# Shaping an antibody interface against a Fis family regulator

The target is a Fis family transcriptional regulator from Marinomonas, or possibly one domain of it. Its binding site combines a beta strand with neighboring helices and loops, offering both hydrophobic side chains and several negatively charged glutamates.

Target sequence: MVESSREVTLPACSSLLCIFMKKSDKKIDNALRSALTNVCEAALGKVDGFVWLTHVVNYNAFPNSLKIICVFETDEALANAIGAKQDDFFYLLINRELSAVNIQLNKLRQQVGFDTEEACERSHGGKWNERLAKLQPSMKLH

The binder is an antibody Fv, and it starts as: VH: EVKLQESGPSLVKPSQTLSLTCSVTGDSITSDRWSWIRQFPGNRLEYMGFVSYDGSTFYNPSLKSRISITRDTSKNQYYLDLNSVTTEDTAVYYCANRRLSYWGQGTTVTVSS VL: DIELTQSPATLSVTPGNSVSISCRASQSLFQPNGRQSLFWYQQKSHESPRLLIKYLRILVSGIPSRFSGSGSGTDFTLSINSVETEDLAVYFCQQRYEGLLTFGGGTKLEIK

Co-folded model of the target and the binder:
């Protein structure tokens, strides 16, 4: 996924964050985002009820800290997908796309999770940044 | 099949409270989140708010002092009350689920003296 | 609140030709890793709105494949390839980024 170049008007704070991130972590981050964009595009329209995915990571403990969350619209859609073993599609595709960028996950099935918009609405009022923070004990960069 | 049907008065006088009912069939009202949306003359749509699984609500800030959305789980209905209406509240009022995948047919409410 | 601006307000087309309808958001609709909660609705005369496209590009079951959604960030497009007479309607974009849902002002598609 590529952000619009028009978003380069972000405050100087955004520029300072780029300066603080290690170049090796930024390279890994770019590769990771590219691979997961490919996973998301392949899953859209093929897995009924799937709507988007995201990840959380602490680069000081990468790759074991990587968590990937595949988000479905409803609890029912997710249950139907799991019952149809469509979670295997995600495991297979995520492994393939990460391998293509030289990222190997030691515990893939423990590092890939599933969630729903309904659950986020119910528990966090739809505020995904608050819900995802529990999977991200620290976002500190060294 | 989930069906939603609005009911209530078609004419309300300025300064009165507009009260509408949405009757839900084909699903339990506790199984989803339920919205009110209105459409003004000239097609503009405005999201008014919703009632959630536990009865908690979210309201459009522009309406927050005037709006109330409630439900009655025993009747499988939810309601809109809009206080102190003016002619600017003349619109078609729709009930819908939170995801806006099921809509009622809409009911026209005219606010006029 | 996130304002959605649609253009054009009215569009006339001969059946068989293709059209594009623009929706611009007042701020980016990106959420963590590519979530873009942008939706498209069709409303025919005397009917309630009908969902066409969810989450930017996911076509709702039963909607003809001639409809498609595209875009990113703040700029989004509904495309209708080979317009049919039944496509006469008003089209709305809608966002569900956070909190209050808002709609575009609508684009009326007229058939020549």
């Amino acid at each position: 996924m590529v952000e619009s170049s028009r978003e380069v008007t972000l405050p100087a704070c955004s520029s300072l964050l780029c300066i603080f991130m290690k170049k090796s972590d930024k390279k890994i981050d770019n590769a990771l985002r590219s691979a997961l964009t490919n996973v998301c595009e392949a899953a859209l329209g093929k897995v009924d009820g799937f709507v988007w995915l995201t990840h959380v990571v602490n680069y000081n403990a990468f790759p074991n800290s990587l968590k990937i969350i595949c988000v479905f619209e409803t609890d029912e859609a997710l249950a139907n997908a799991i019952g149809a073993k469509q979670d295997d599609f995600f495991y297979l595709l995520i492994n393939r796309e990460l391998s293509a960028v030289n990222i190997q996950l030691n515990k893939l099935r423990q590092q890939v999770g599933f969630d729903t918009e309904e659950a986020c609405e119910r528990s966090h009022g739809g505020k995904w940044n608050e819900r995802l923070a529990k999977l991200q004990p620290s976002m500190k960069l060294h | 099949e989930v069906k939603l049907q609005e009911s209530g008065p078609s004419l309300v006088k300025p300064s009165q409270t507009l009260s509408l009912t949405c009757s839900v069939t084909g699903d339990s009202i506790t199984s989803d989140r339920w919205s009110w949306i209105r459409q003004f003359p000239g097609n503009r749509l405005e999201y008014m708010g919703f009632v959630s699984y536990d009865g908690s609500t979210f309201y459009n800030p522009s309406l927050k002092s005037r709006i109330s959305i409630t439900r009655d789980t025993s009747k499988n209905q939810y309601y809109l009350d809009l206080n102190s209406v003016t002619t600017e509240d003349t619109a078609v009022y729709y009930c819908a689920n939170r995801r806006l995948s099921y809509w009622g047919q809409g009911t026209t409410v005219t606010v006029s003296s | 609140d996130i304002e959605l601006t649609q253009s054009p307000a009215t569009l006339s087309v001969t059946p068989g030709n293709s059209v594009s309808i623009s929706c611009r958001a007042s701020q980016s609709l990106f959420q963590p890793n590519g979530r873009q909660s942008l939706f498209w609705y069709q409303q025919k005369s005397h009917e309630s709105p009908r969902l066409l496209i969810k989450y930017l590009r996911i076509l709702v079951s039963g909607i003809p494949s001639r409809f498609s959604g595209s875009g990113s960030g703040t700029d989004f497009t509904l495309s209708i390839n080979s317009v049919e007479t039944e496509d006469l309607a008003v089209y709305f974009c809608q966002q569900r980024y956070e909190g209050l849902l808002t709609f575009g002002g609508g684009t009326k598609l007229e058939i020549k």

Binder residues carry the prefix H: for the heavy chain or L: for the light chain, and residues without a prefix belong to the target. Numbering runs sequentially along each chain and follows no antibody convention. Every structure and every effect on binding described here is computed by a model, not measured. Each trial mutates the best design so far, called the current lead.

## Charged contacts and the edge of the site

The first trial changes L:arginine 35 to lysine in CDR-L1. The arginine rests against the target's Trp52 and forms a salt bridge with Glu117. The model's output for this mutation is impaired binding.

The variant cannot be placed reliably on the target, so its contacts are unknown. Since lysine keeps the positive charge, the loss probably reflects arginine's longer reach or its flat guanidinium group, which can lie against an aromatic ring while pairing with a carboxylate.

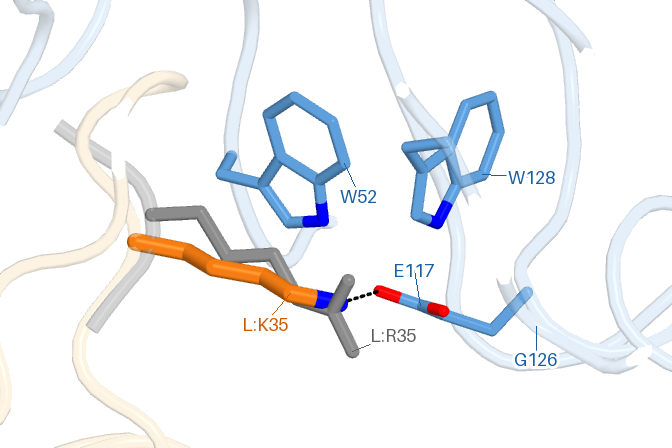
L:arginine 35 to lysine, with the old side chain in gray, the new one in orange, and target residues including Trp52, Glu117 and Trp128 in blue. The close-ups each come from a single predicted structure, whose polar contacts are dashed; the text goes by what most predictions agree on, which may be fewer bonds.

The next trial changes H:tyrosine 53 to tryptophan in CDR-H2, where the tyrosine leans on the target's Arg122. When this mutation is modeled, the complex is destabilized. No trustworthy binding arrangement emerges. Both residues are aromatic, but the larger double ring may fit poorly beside Arg122.

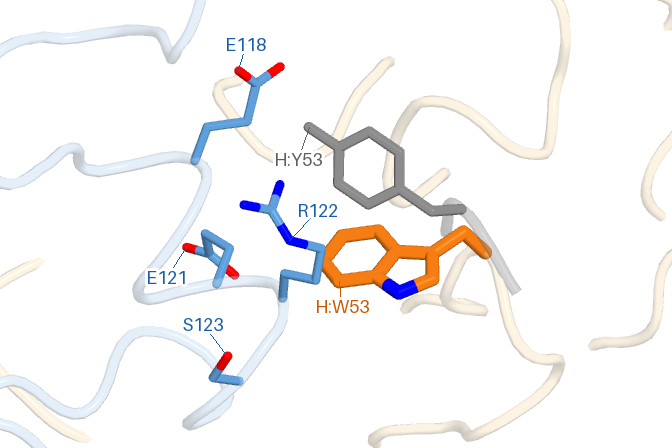
H:tyrosine 53 to tryptophan, with target residues Glu118, Glu121, Arg122 and Ser123.

In CDR-L2, a trial changes L:arginine 57 to leucine. This arginine makes a salt bridge with Glu41 on a target helix. Per the model, binding moves downward relative to the current lead. The binder's position becomes uncertain, plausibly because leucine offers the glutamate neither a charge nor a side-chain hydrogen bond.

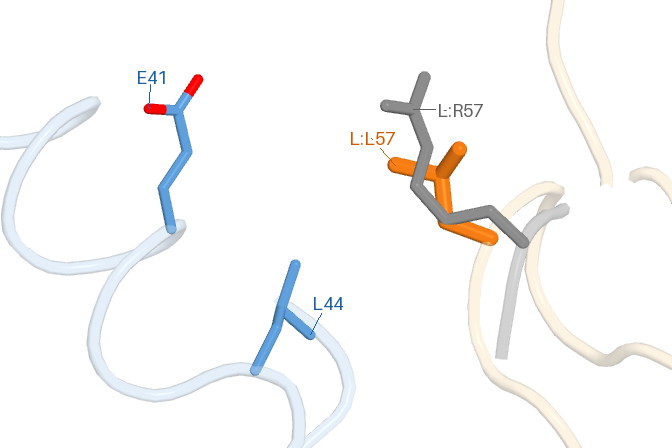
L:arginine 57 to leucine, with target residues Glu41 and Leu44.

Back in CDR-L1, the mutation is L:serine 28 to histidine. The serine has no consistent contact with the target. With histidine introduced, predicted affinity falls. The model settles on no clear placement, and the contacts do not explain why.

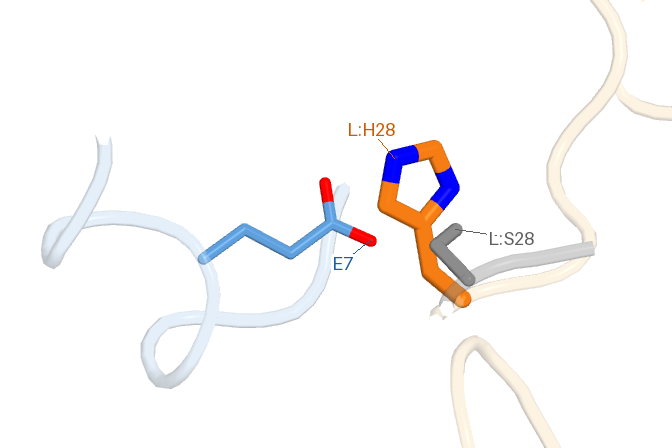
L:serine 28 to histidine, with the variant overlaid on the earlier design's pose and target Glu7 drawn.

The following trial changes H:arginine 33 to lysine in CDR-H1. The arginine lies against the target's Glu121 and pairs with its charge. Introducing lysine is predicted to lower binding. Again the complex is too uncertain to inspect, but the result suggests that charge alone is insufficient and that arginine's shape matters. The starting design remains the current lead.

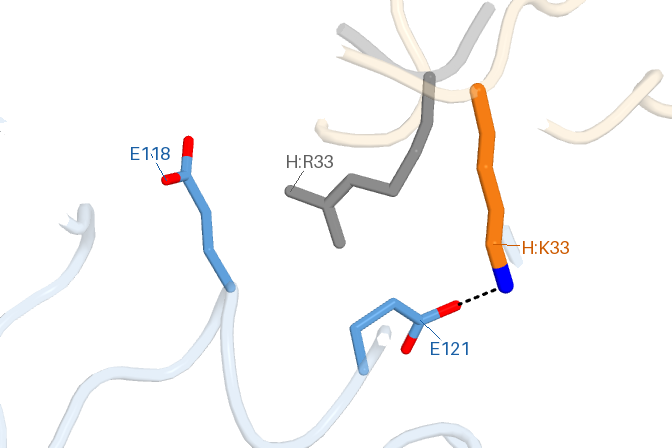
H:arginine 33 to lysine, with target residues Glu118 and Glu121.

## CDR-L1 and the target's strand

This trial changes L:glycine 34 to tryptophan. The glycine has no side chain and makes no lasting contact with the target. The model reports greatly improved binding, and the variant becomes the current lead.

The binder shifts its pose. The tryptophan packs against Arg33, Leu36, Thr37 and Cys40 on a target helix and against Leu53, Thr54 and His55 on the strand, and it hydrogen bonds to Thr37. An indole is broad and mostly nonpolar, with one hydrogen bond donor. It likely helps by covering surface between helix and strand that glycine leaves unused.

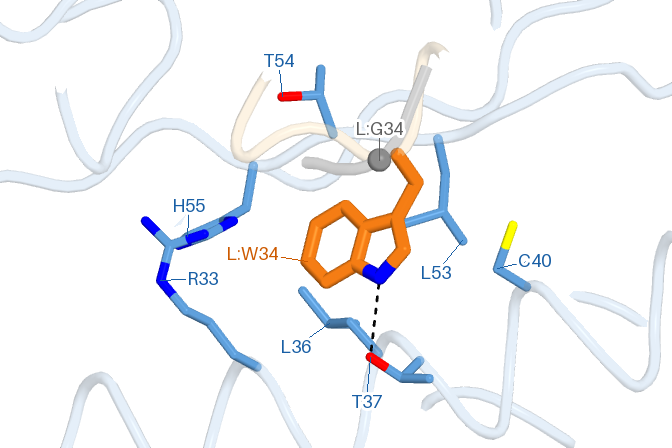
L:glycine 34 to tryptophan, with target residues Arg33, Leu36, Thr37, Cys40, Leu53, Thr54 and His55.

One position earlier, a trial changes L:asparagine 33 to tyrosine. In the current lead, the asparagine sits against the target's Trp52 and Thr54. When the mutation is modeled, the complex is essentially unaffected. Tyrosine touches the target's Arg33 and His55 instead, while L:Trp34 loses its contact with His55. This looks like an even trade, and the asparagine stays.

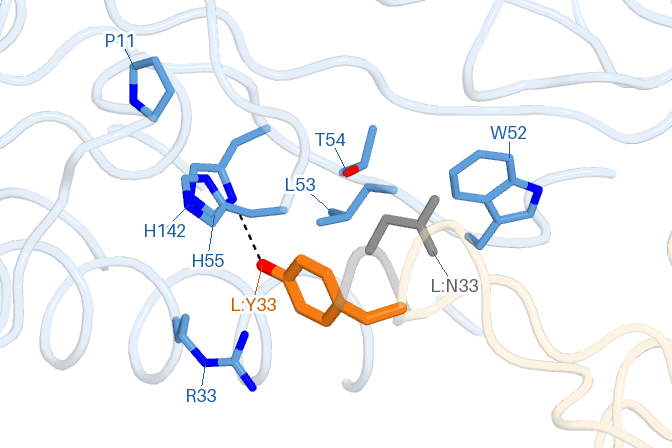
L:asparagine 33 to tyrosine, with target residues including Arg33, Trp52, Thr54 and His55.

## The light chain beside Glu73 and Glu117

In the framework, a trial changes L:lysine 54 to proline. The lysine touches the target's Glu73 and forms a salt bridge with it. Per the model, binding declines relative to the current lead.

Proline makes no regular contact with the target. Elsewhere, H:Tyr53 reaches Glu118, and Glu73 gains a hydrogen bond from L:Tyr55 and a salt bridge from L:Arg96. These apparently fail to make up for the lost lysine, or for the constraint that proline puts on the backbone. The lysine is kept.

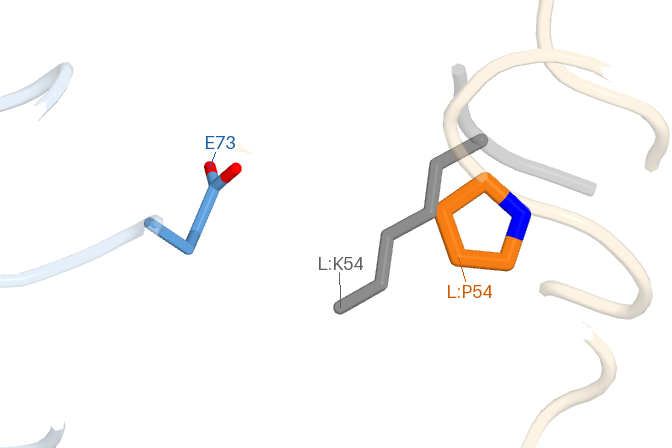
L:lysine 54 to proline, with target residue Glu73.

The next trial changes L:arginine 35 to proline. The arginine now lies against both Trp52 and Trp128 of the target and still pairs with Glu117. With proline introduced, predicted affinity falls sharply.

The model finds no dependable arrangement for this complex. Proline removes the charge and the long side chain, and it may also distort the loop next to L:Trp34. Together with the lysine trial, this suggests that a glutamate flanked by tryptophans particularly suits arginine, which stays in the current lead.

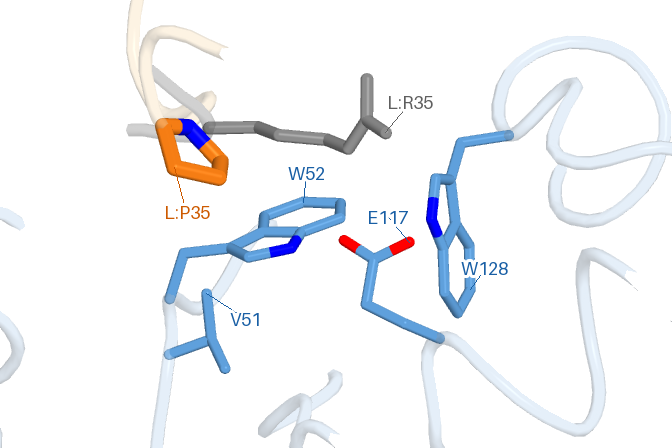
L:arginine 35 to proline, with target residues Val51, Trp52, Glu117 and Trp128.

## CDR-L1 and the flanking helices

This trial changes L:proline 32 to tyrosine. The proline only grazes the target's Pro11 and Arg33. Introducing tyrosine is predicted to raise binding, and the mutation joins L:Trp34 in the current lead.

The tyrosine settles against Trp52, Trp128, Asn129 and Leu132 and hydrogen bonds to the backbone of Asn129. Its own backbone bonds to Ser14 and Thr54, and L:Asn33 gains a hydrogen bond to His55. The benefit may come from both parts of the residue: the side chain reaches the target's tryptophans, and the backbone now has the amide hydrogen that proline lacks.

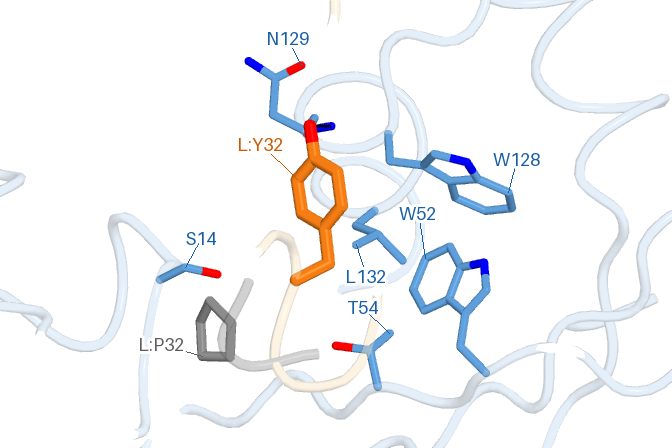
L:proline 32 to tyrosine, with the old binder overlaid on the new pose beside target residues Ser14, Trp52, Thr54, Trp128, Asn129 and Leu132.

Another trial changes L:tryptophan 34 to isoleucine. The tryptophan spans the target's helix and strand and hydrogen bonds to Thr37. The model's output is severely impaired binding.

Isoleucine reaches only Cys40 and Leu53, and the binder moves. L:Arg96 gains a salt bridge with Glu121, but L:Tyr32 leaves Trp52 and L:Tyr55 loses its hydrogen bond to Glu117. Being hydrophobic seems insufficient here, since a small branched side chain cannot cover the same surface as an indole or bond to Thr37. The tryptophan is retained.

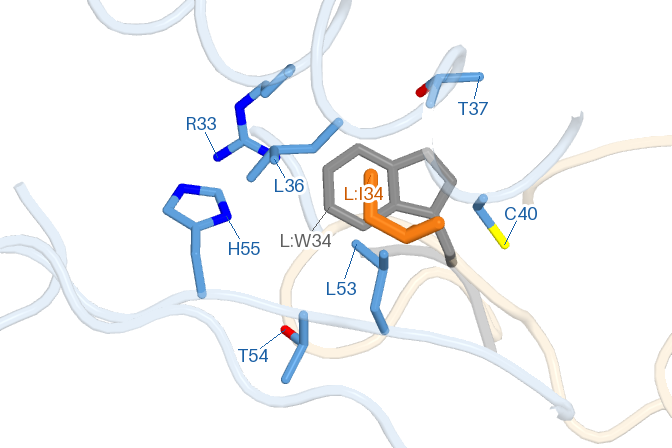
L:tryptophan 34 to isoleucine, with target residues including Thr37, Cys40, Leu53 and His55.

The next trial changes L:tyrosine 32 to methionine, replacing the ring that lies against the target's Trp52, Trp128, Asn129 and Leu132. When this is modeled, the complex is about as stable as before.

Methionine contacts Trp52, Thr54, Trp128 and Asn129 and keeps the backbone hydrogen bond to Thr54, though the bonds to Ser14 and Asn129 disappear. What the two residues share, a sizable side chain and an available backbone amide, probably matters more than the ring or its hydroxyl. The current lead keeps tyrosine.

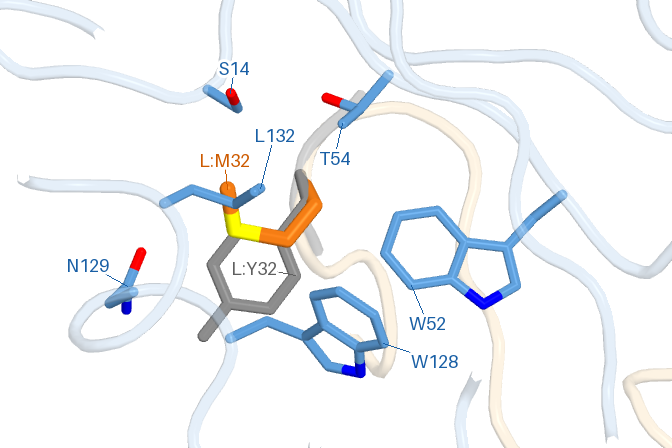
L:tyrosine 32 to methionine, with target residues including Trp52, Thr54, Trp128 and Asn129.

## The light-chain periphery

In CDR-L1, a trial changes L:phenylalanine 30 to leucine. The phenylalanine touches the target's Glu3 in the starting design but has no persistent partner in the current lead. Per the model, binding moves upward, and leucine is carried forward. It has no persistent partner either, so the contacts leave this gain unexplained.

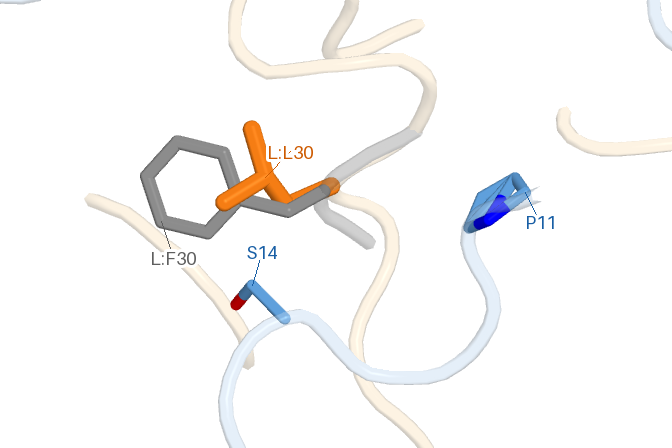
L:phenylalanine 30 to leucine, with target residues Pro11 and Ser14.

In CDR-L3, one trial changes both L:tyrosine 97 to arginine and L:glycine 99 to aspartate. Neither original residue is in steady contact with the target. With the pair introduced, predicted affinity rises, and both enter the current lead.

L:Arg97 makes no consistent contact, L:Asp99 just brushes Gly125 and Lys127, and H:Tyr53 gains packing against Glu121. Attraction between the aspartate and Lys127 could contribute, as could a change in loop shape, but neither mutation can be credited alone.

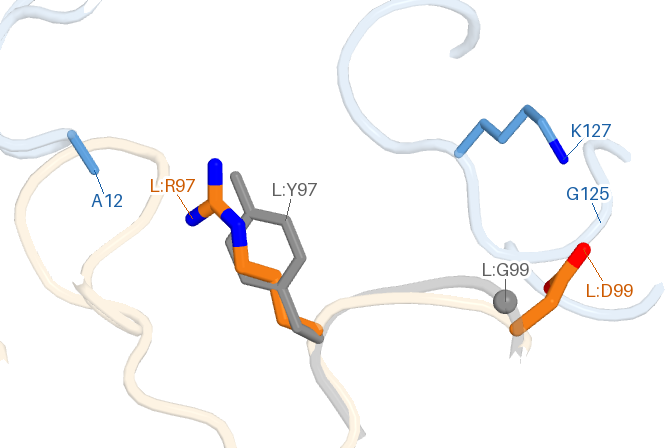
L:tyrosine 97 to arginine and L:glycine 99 to aspartate, with target residues Ala12, Gly125 and Lys127.

## The whole interface

The best design overall carries L:Leu30, L:Tyr32, L:Trp34, L:Arg97 and L:Asp99, with the heavy chain unchanged. It is predicted to bind far better than the start, and the model is confident in its interface.

Final sequence: VH: EVKLQESGPSLVKPSQTLSLTCSVTGDSITSDRWSWIRQFPGNRLEYMGFVSYDGSTFYNPSLKSRISITRDTSKNQYYLDLNSVTTEDTAVYYCANRRLSYWGQGTTVTVSS VL: DIELTQSPATLSVTPGNSVSISCRASQSLLQYNWRQSLFWYQQKSHESPRLLIKYLRILVSGIPSRFSGSGSGTDFTLSINSVETEDLAVYFCQQRREDLLTFGGGTKLEIK

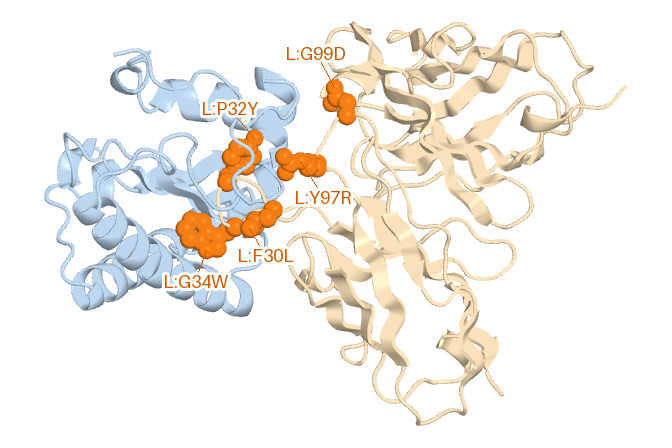
The whole final complex, with the target in pale blue, the binder in pale orange and the side chains that differ from the start as orange spheres.

The predictions favor an interface built around CDR-L1. They call for tryptophan at L:34 to span helix and strand, and for arginine at L:35 to meet Trp52, Trp128 and Glu117. At L:32, either tyrosine or methionine can pack against the target's tryptophans while its backbone bonds to Thr54.

Around this core, the predictions favor positive side chains facing the target's glutamates: L:Lys54 at Glu73, L:Arg57 at Glu41 and H:Arg33 at Glu121. They also prefer tyrosine to tryptophan at H:53 and, for less clear reasons, serine at L:28, leucine at L:30 and the L:Arg97 and L:Asp99 pair. H:Arg99, L:Tyr55 and L:Ile58 contact the target too, but no trial tests them.

The mutations to avoid, according to the model, are those that swap lysine for arginine at L:35 or H:33, remove a glutamate's charged partner, put proline at L:35 or L:54, or shrink the side chain at L:34.